# Variants of a minibinder against a bacterial NAD(P)H-binding protein

The binder covered a broad surface of a bacterial NAD(P)H-binding protein of the PF13460 domain family, taking in an exposed strand, the helices beside it and the neighbouring loops. All structures and binding effects described here are estimates from structure prediction, and none was measured.

Target sequence: MEHLANILANKNTRLLVVGGAGSLYTDESLTTQLFTTPDFPTDYYPIASNAAKGLDVLRKRNDVKWTYVSPAAEFEYDWERKGEYQLAGEVFTVNAEGKSELSYADYAIAMVDEAEKGNHINQRISVLWK

Starting binder, 90 residues: QKEIFPFLDPKEPNPKASAILRYKSPGDNVLIVLYFIYGHLSKKERKELKKAKHKKSKEEALEKILKKQAKRILKELKKVMHERKKKRQQ

Predicted structure:
């Protein structure tokens, strides 16, 4: 991450990152990340930790136009393309049914939408099904 | 111009990016970088990883899963990009 950020420093090129969900915060105090909680699956911990470090590098960069896009907690290739999603921010969010779910297909739609719109410069956003 | 970088970057001893896509939108150049493969496992992928009983074979299973995730996300991104190009040509 740091090398790529150095290459893109002070350029108009925007950097969009396919991120992880483990660095989402449990509440608006923005103190506790999901991957550090006792309920987080231990098999995810090395992967979630590395993804969170990538985000930490970007947060220090005001000279790069970055957007970090976290998927939902349940993120499946085999799930359908619904053609819709909702955006959230730093805090882990669920839908009205208490679910954090997303297909790869709908994540790709959200990513290309952000690539076209540029609405979240130097921000982390998250994506889930409505 | 779509580029696929190797999993190993000599300046990143623990490779963090699996692919880079260039996306040219009106007014902007955008790089989409896949670090997703380091940040999330599906239920199916977790089951696949649990079948590996040794540390070395678990690391190999994880690398295979991460390469597969990269290919699948790239496929979905390219699909949407192609659709948007066709829509703009209408």
């Amino acid at each position: 991450m740091e090398h790529l950020a150095n290459i893109l420093a002070n350029k108009n090129t925007r950097l969009l990152v396919v991120g992880g969900a483990g660095s989402l915060y449990t509440d608006e105090s923005l103190t506790t990340q999901l991957f550090t909680t006792p309920d987080f699956p231990t098999d995810y911990y090395p992967i979630a930790s590395n993804a969170a470090k990538g985000l930490d590098v970007l947060r220090k960069r005001n000279d790069v136009k970055w957007t970090y896009v976290s998927p939902a907690a349940e993120f499946e290739y085999d799930w359908e393309r619904k053609g819709e999603y909702q955006l959230a921010g730093e805090v882990f969010t669920v839908n009205a049914e208490g679910k954090s779910e997303l297909s790869y297909a709908d994540y790709a739609i959200a990513m290309v939408d952000e690539a076209e719109k540029g609405n979240h410069i130097n921000q982390r956003i998250s994506v889930l099904w409505k | 111009q779509k580029e696929i970088f190797p999993f190993l970057d000599p300046k990143e001893p623990n490779p963090k990016a699996s692919a880079i896509l260039r996306y040219k939108s009106p007014g902007d150049n955008v790089l989409i970088v896949l670090y997703f493969i380091y940040g999330h496992l599906s239920k199916k992928e977790r089951k696949e990883l649990k079948k590996a009983k040794h540390k070395k074979s678990k690391e190999e299973a994880l690398e295979k899963i991460l390469k597969k995730q990269a290919k699948r996300i790239l496929k979905e991104l390219k699909k949407v990009m192609h659709e948007r190009k066709k829509k703009r040509q209408q």

At the start, the binder's second strand paired with target R14 to V18, and its second helix lay along target Y104 to E116. Each variant was built from and compared with the reference, the best design up to that point. Residues belong to the binder unless assigned to the target.

## Variant 1

The call for K16W, K44Q, L62I and E83I was that predicted binding stayed flat. Q44 and I83 gave up salt bridges to target D78 and R81, respectively, but E76 picked up the bridge to R81. Loop residue W16 settled against target P46, and I62 kept the leucine's contact with target I47. Gains and losses may have cancelled, and the starting design remained the reference.

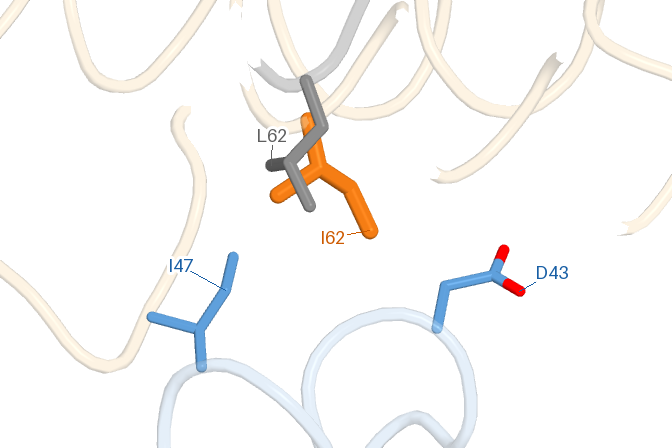
L62I near target D43 and I47, with the old side chain gray, the new one orange and target residues blue, as in all close-ups. Dashes in these pictures mark polar contacts in a single prediction; the text counts only contacts that most of the models share.

## Variant 2

With P26K, D28Q, N29E and I73L, predicted binding improved over the reference. In the second helix, I73 had touched only target Y104, whereas L73 also reached target V18, F75 and Y107. Leucine branches farther from the backbone, which plausibly suited this hydrophobic patch.

On the strand, Q28 traded a salt bridge with target R14 for packing against it and a hydrogen bond to the target N12 backbone. E29 added a hydrogen bond to target T13, while K26 made no lasting contact. The binder also shifted, bringing L8 onto target N50 and P10 onto target K53. No single edit could be credited, and all four were carried forward.

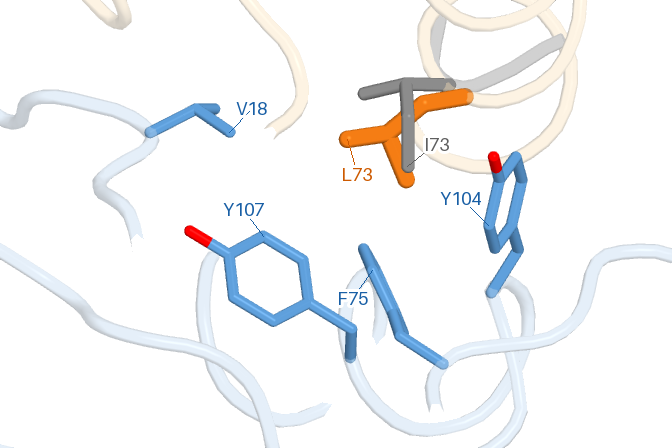
I73L with target V18, F75, Y104 and Y107.

## Variant 3

For F5N, S25K, K79N and E83W, the predicted affinity class was compromised. N5 lost the phenylalanine's packing on target P46, and W83 lost the salt bridge to target R81. K25 lay against target E116 as serine had. Removing K79 from beside the like-charged target R81 evidently did not compensate. The binder moved, losing the L8 and P10 contacts with target N50 and K53, and the edits were dropped.

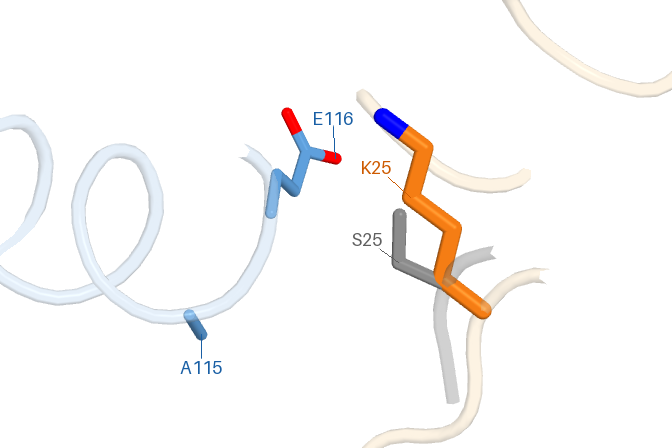
S25K with target A115 and E116.

## Variant 4

V33F, L62A, L73E and R84L sent predicted binding down. E73 placed a charge in the hydrophobic patch and lost target V18 and F75, while L84 forfeited the helix's salt bridges from that position to target D113 and E116. Either could have been costly. F33 kept the strand pairing but exchanged target L15 for M1, and A62 still touched target I47. The binder shifted, and the reference stood.

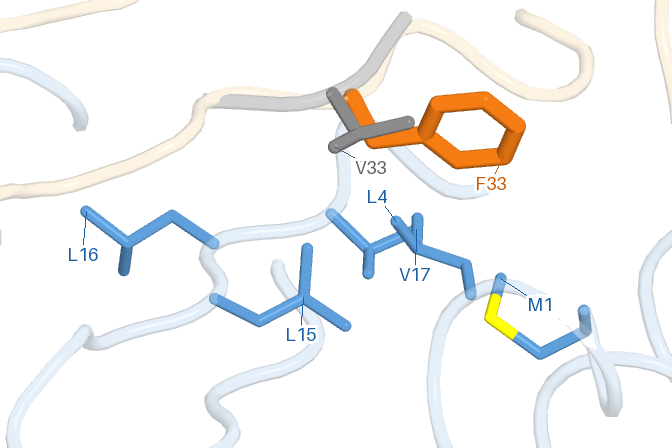
V33F with target M1, L4, L15, L16 and V17.

## Variant 5

With P10H, Y23Q, L41V and L77F, modelled binding deteriorated against the reference. H10 lost proline's backbone hydrogen bond to target M1 and its packing on target K53 and G54. Q23 still hydrogen-bonded to target E116 but lacked the ring's packing, and the shorter V41 lost target I47. F77 additionally reached target V18 and Y107, apparently too little to offset these losses. Nothing was retained.

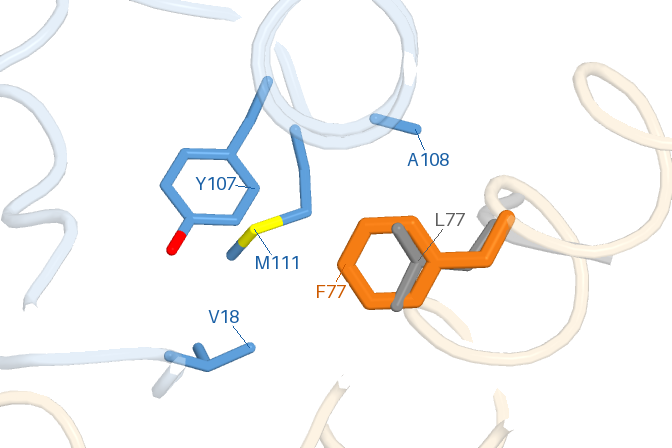
L77F with target V18, Y107, A108 and M111.

## Variant 6

Predicted affinity for Y23R, Y35L, Y38F and L41V was compromised. Y38 had lain against target G19, G20, I47 and A51, but F38, lacking only the hydroxyl, touched target V18 instead. L35 could not reproduce tyrosine's hydrogen bond to the target M1 backbone, and V41 lost its backbone hydrogen bond to target Y44. R23 gained a salt bridge to target E116 but left target A115. The set was discarded.

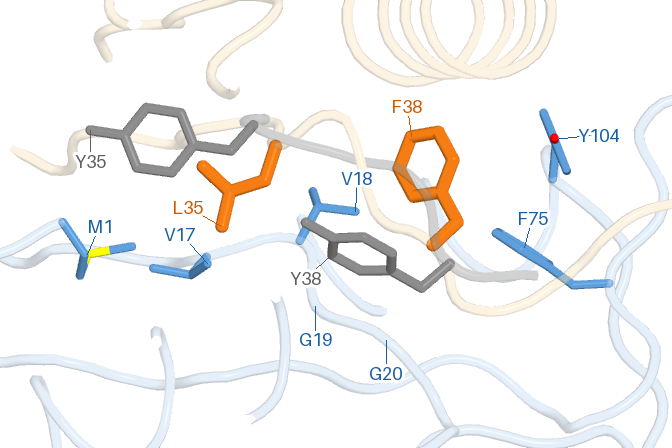
Y38F and Y35L with target M1, V17, V18, G19, G20, F75 and Y104.

## Variant 7

The prediction for Y23H, Y35L, L49K and Q69L was weaker binding. H23 lost the hydrogen bond to target E116 and the contact with target A115, and L35 again lacked the bond to target M1. These tyrosines may have been useful for combining bulk with a hydroxyl. L69 gained packing on target Y77 and Y104, while position 49 stayed off the interface. The binder shifted, and the edits were not kept.

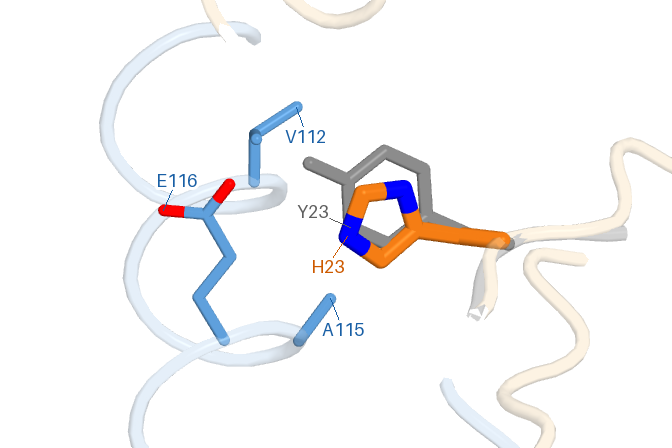
Y23H with target V112, A115 and E116.

## Variant 8

I32L, L41V, Q69H and V80G lowered computed binding relative to the reference. V80 had nestled among target A108, I109 and V112, whereas G80 only grazed the last of these. Glycine also tends to destabilize helices, making this a likely source of the decline. L32 still met target M111, V41 lost target I47, and H69 gained a hydrogen bond to target Y104. The reference was unchanged.

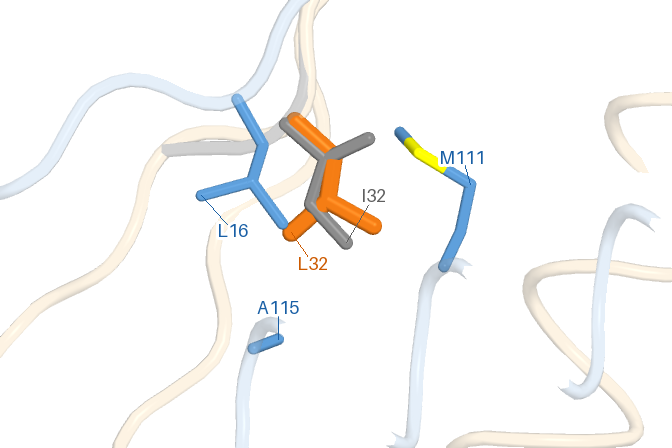
I32L with target L16, M111 and A115.

## Variant 9

For L34I, Y38D, G39S and H40L, the predicted affinity class was improved. Where tyrosine had only packed, D38 hydrogen-bonded to the backbone of target A21 and G22, while staying against target G20, I47 and A51. Glycine-rich loops of this kind often cradle phosphate with their backbone amides, so a carboxylate was a plausible match.

L40 gave up histidine's hydrogen bonds to target Y44 and E74 but packed on target Y44 and A73 and bonded to the latter through its backbone. S39 rested on target F75, and I34 kept target V18. The unedited F36 gained target I47, N50 and A51, suggesting that the loop as a whole fitted better. All four edits entered the reference.

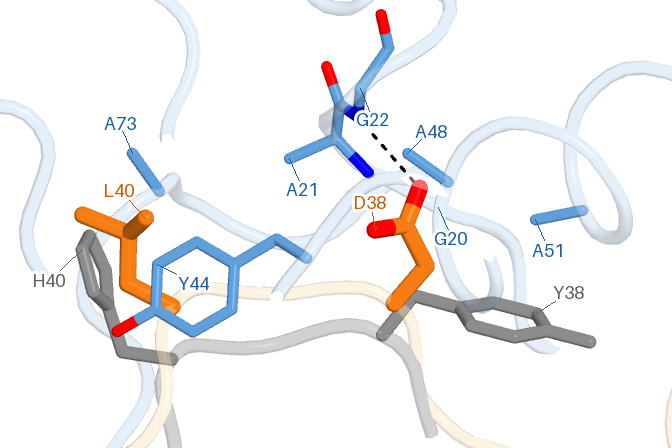
Y38D and H40L with target G20, A21, G22, Y44, A48, A51 and A73.

## Variant 10

The call for L31Y, F36S, D38E and R72A was a fall in predicted binding. S36 left the ring's site on target I47, N50 and A51 largely empty, and strand residue Y31 lost target L8. E38 preserved the bonds to the glycine-rich loop, and A72 still touched target Y77 and Y104, so lost hydrophobic packing seemed the likelier cause. The edits were dropped.

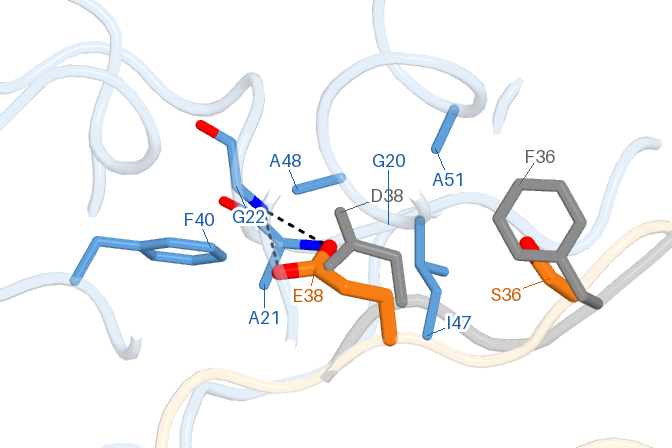
D38E and F36S with target G20, A21, G22, F40, I47, A48 and A51.

## Variant 11

With I37M, L40T, R72M and L73A, predicted binding fell below the reference. A73 no longer reached target V18 or Y107, and T40 lost leucine's packing on target Y44 and A73. M37 extended to target V18, and M72 kept the arginine's partners. The two leucines probably filled space that smaller side chains could not. The reference stood.

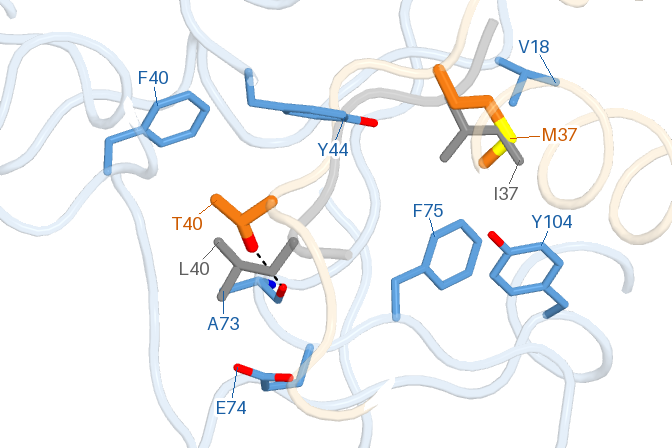
L40T and I37M with target V18, F40, Y44, A73, E74, F75 and Y104.

## Variant 12

Expected affinity for Q28S, D38E, L62I and E83F was reduced. S28 lost target N12 and R14, and F83 lost the salt bridge to target R81, while E38 and I62 reproduced the old contacts. Variant 1 had tolerated I62 and the loss of E83, which pointed tentatively to position 28, although a cost from the longer E38 could not be excluded. Nothing was carried forward.

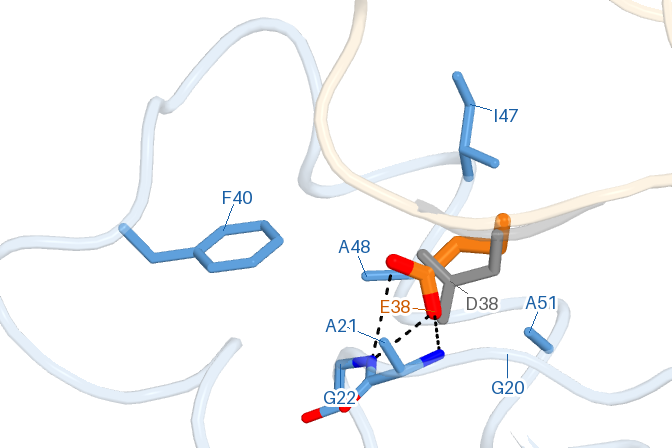
D38E with target G20, A21, G22, F40, I47, A48 and A51.

## Variant 13

For Y35M, D38H, L40M and L62V, predicted binding was down. H38 made no hydrogen bonds to target A21 or G22, consistent with that loop preferring a carboxylate. M35 scarcely reached target M1, M40 moved its packing from target Y44 and A73 to P41, and V62 kept target I47. The variant was set aside.

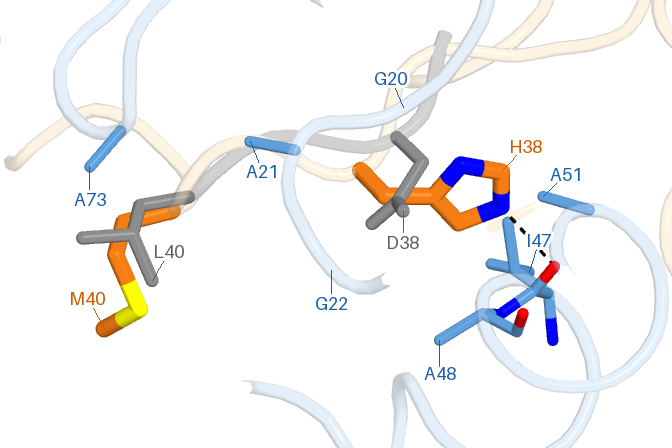
D38H and L40M with target G20, A21, G22, I47, A48, A51 and A73.

## Variant 14

V33L, I34M, Q69E and E76D weakened modelled binding against the reference. L33 exchanged target L15 for M1 and V17, and M34 kept target V18. The shorter D76 lost target Y77, while E69 gained a hydrogen bond to target Y104. These modest changes did not clearly explain the result. Removing two β-branched residues, which favor strands, may have contributed to the accompanying shift of the binder. The edits were not kept.

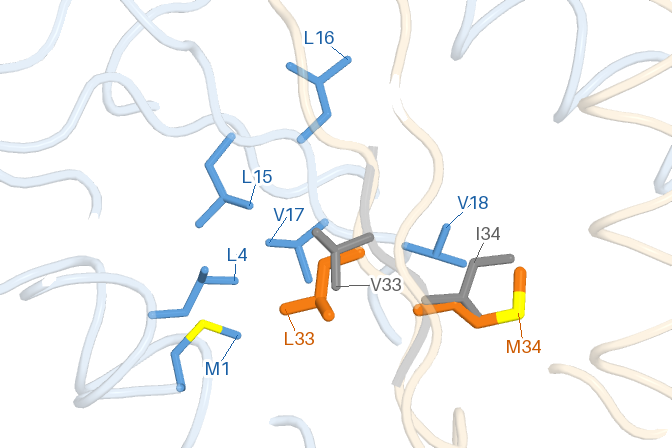
V33L and I34M with target M1, L4, L15, L16, V17 and V18.

## Variant 15

Predicted affinity for E29Q, L31A, Y35W and L66I was severely compromised. A31 kept the strand pairing but lost its packing on target L8 and T13. Q29 and W35 lost hydrogen bonds to target T13 and M1, respectively, while I66 still met target I47. Weakening side-chain contacts at both ends and the middle of the paired segment may explain the large drop. The reference was retained.

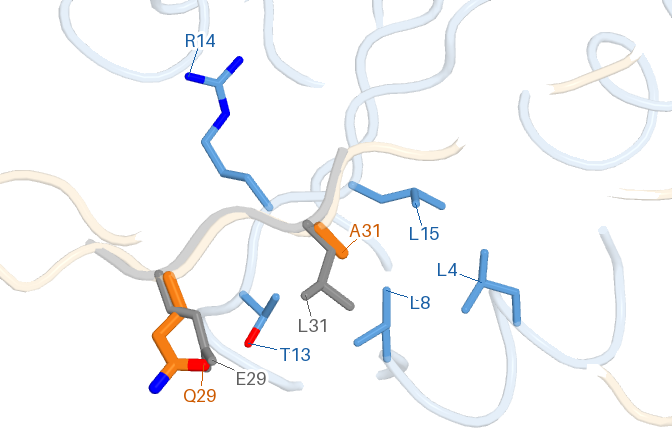
L31A and E29Q with target L4, L8, T13, R14 and L15.

## Variant 16

The call for Y35M, D38T, R72V and V80F was far weaker predicted binding. T38 lost the bonds to target A21 and G22, and M35 lost the bond to target M1. F80 lost target A108, perhaps because the ring was too large for valine's niche. V72 kept target Y77 and Y104. The edits were discarded.

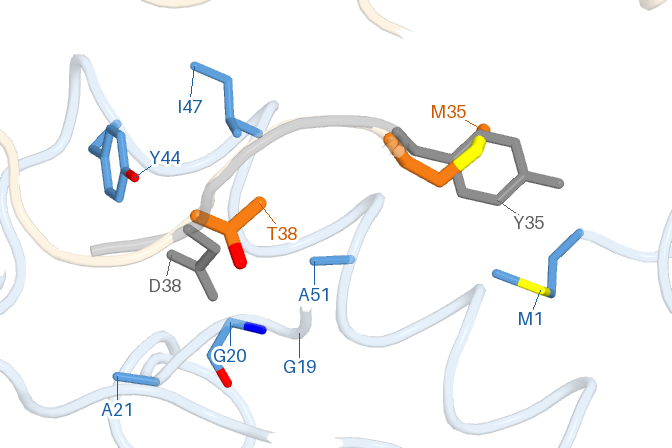
D38T and Y35M with target M1, G19, G20, A21, Y44, I47 and A51.

## The best design and the target's preferences

Variant 9 was the best design, carrying P26K, D28Q, N29E, L34I, Y38D, G39S, H40L and I73L. It was predicted to bind better than the start, with a confidently modelled interface.

Final binder: QKEIFPFLDPKEPNPKASAILRYKSKGQEVLIVIYFIDSLLSKKERKELKKAKHKKSKEEALEKILKKQAKRLLKELKKVMHERKKKRQQ

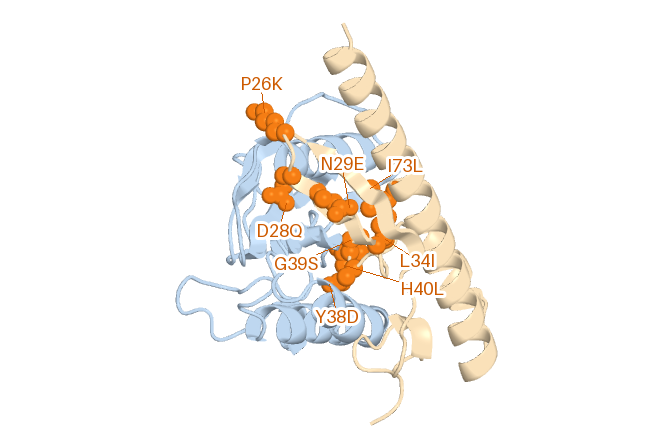
The final complex, with the target pale blue, the binder pale orange and side chains that differ from the start as orange spheres.

Because edits came in groups, preferences at single positions remain inferences. The predictions favored a strand paired with target R14 to V18, with polar Q28 and E29 at its start and aliphatic L31, V33 and I34 along it. In the following loop, they favored Y35 bonded to target M1, aromatic F36 against target I47 to A51, aspartate at 38 against the glycine-rich loop, and leucines at 40 and 41 on target Y44.

On the helix, they favored L73 in the hydrophobic patch, a medium-sized V80, and R84 facing acidic target D113 and E116, with Y23 nearby on the first strand. P10 rested on target K53, a contact that most variants with weaker predicted binding lost even when edited far away.

The predictions disfavored shrinking the hydrophobic residues at 31, 36, 40 and 73, placing a charge at 73, using glycine or phenylalanine at 80, replacing the tyrosines at 23 and 35, and exchanging D38 for a residue that could not bond to the target's glycine-rich loop.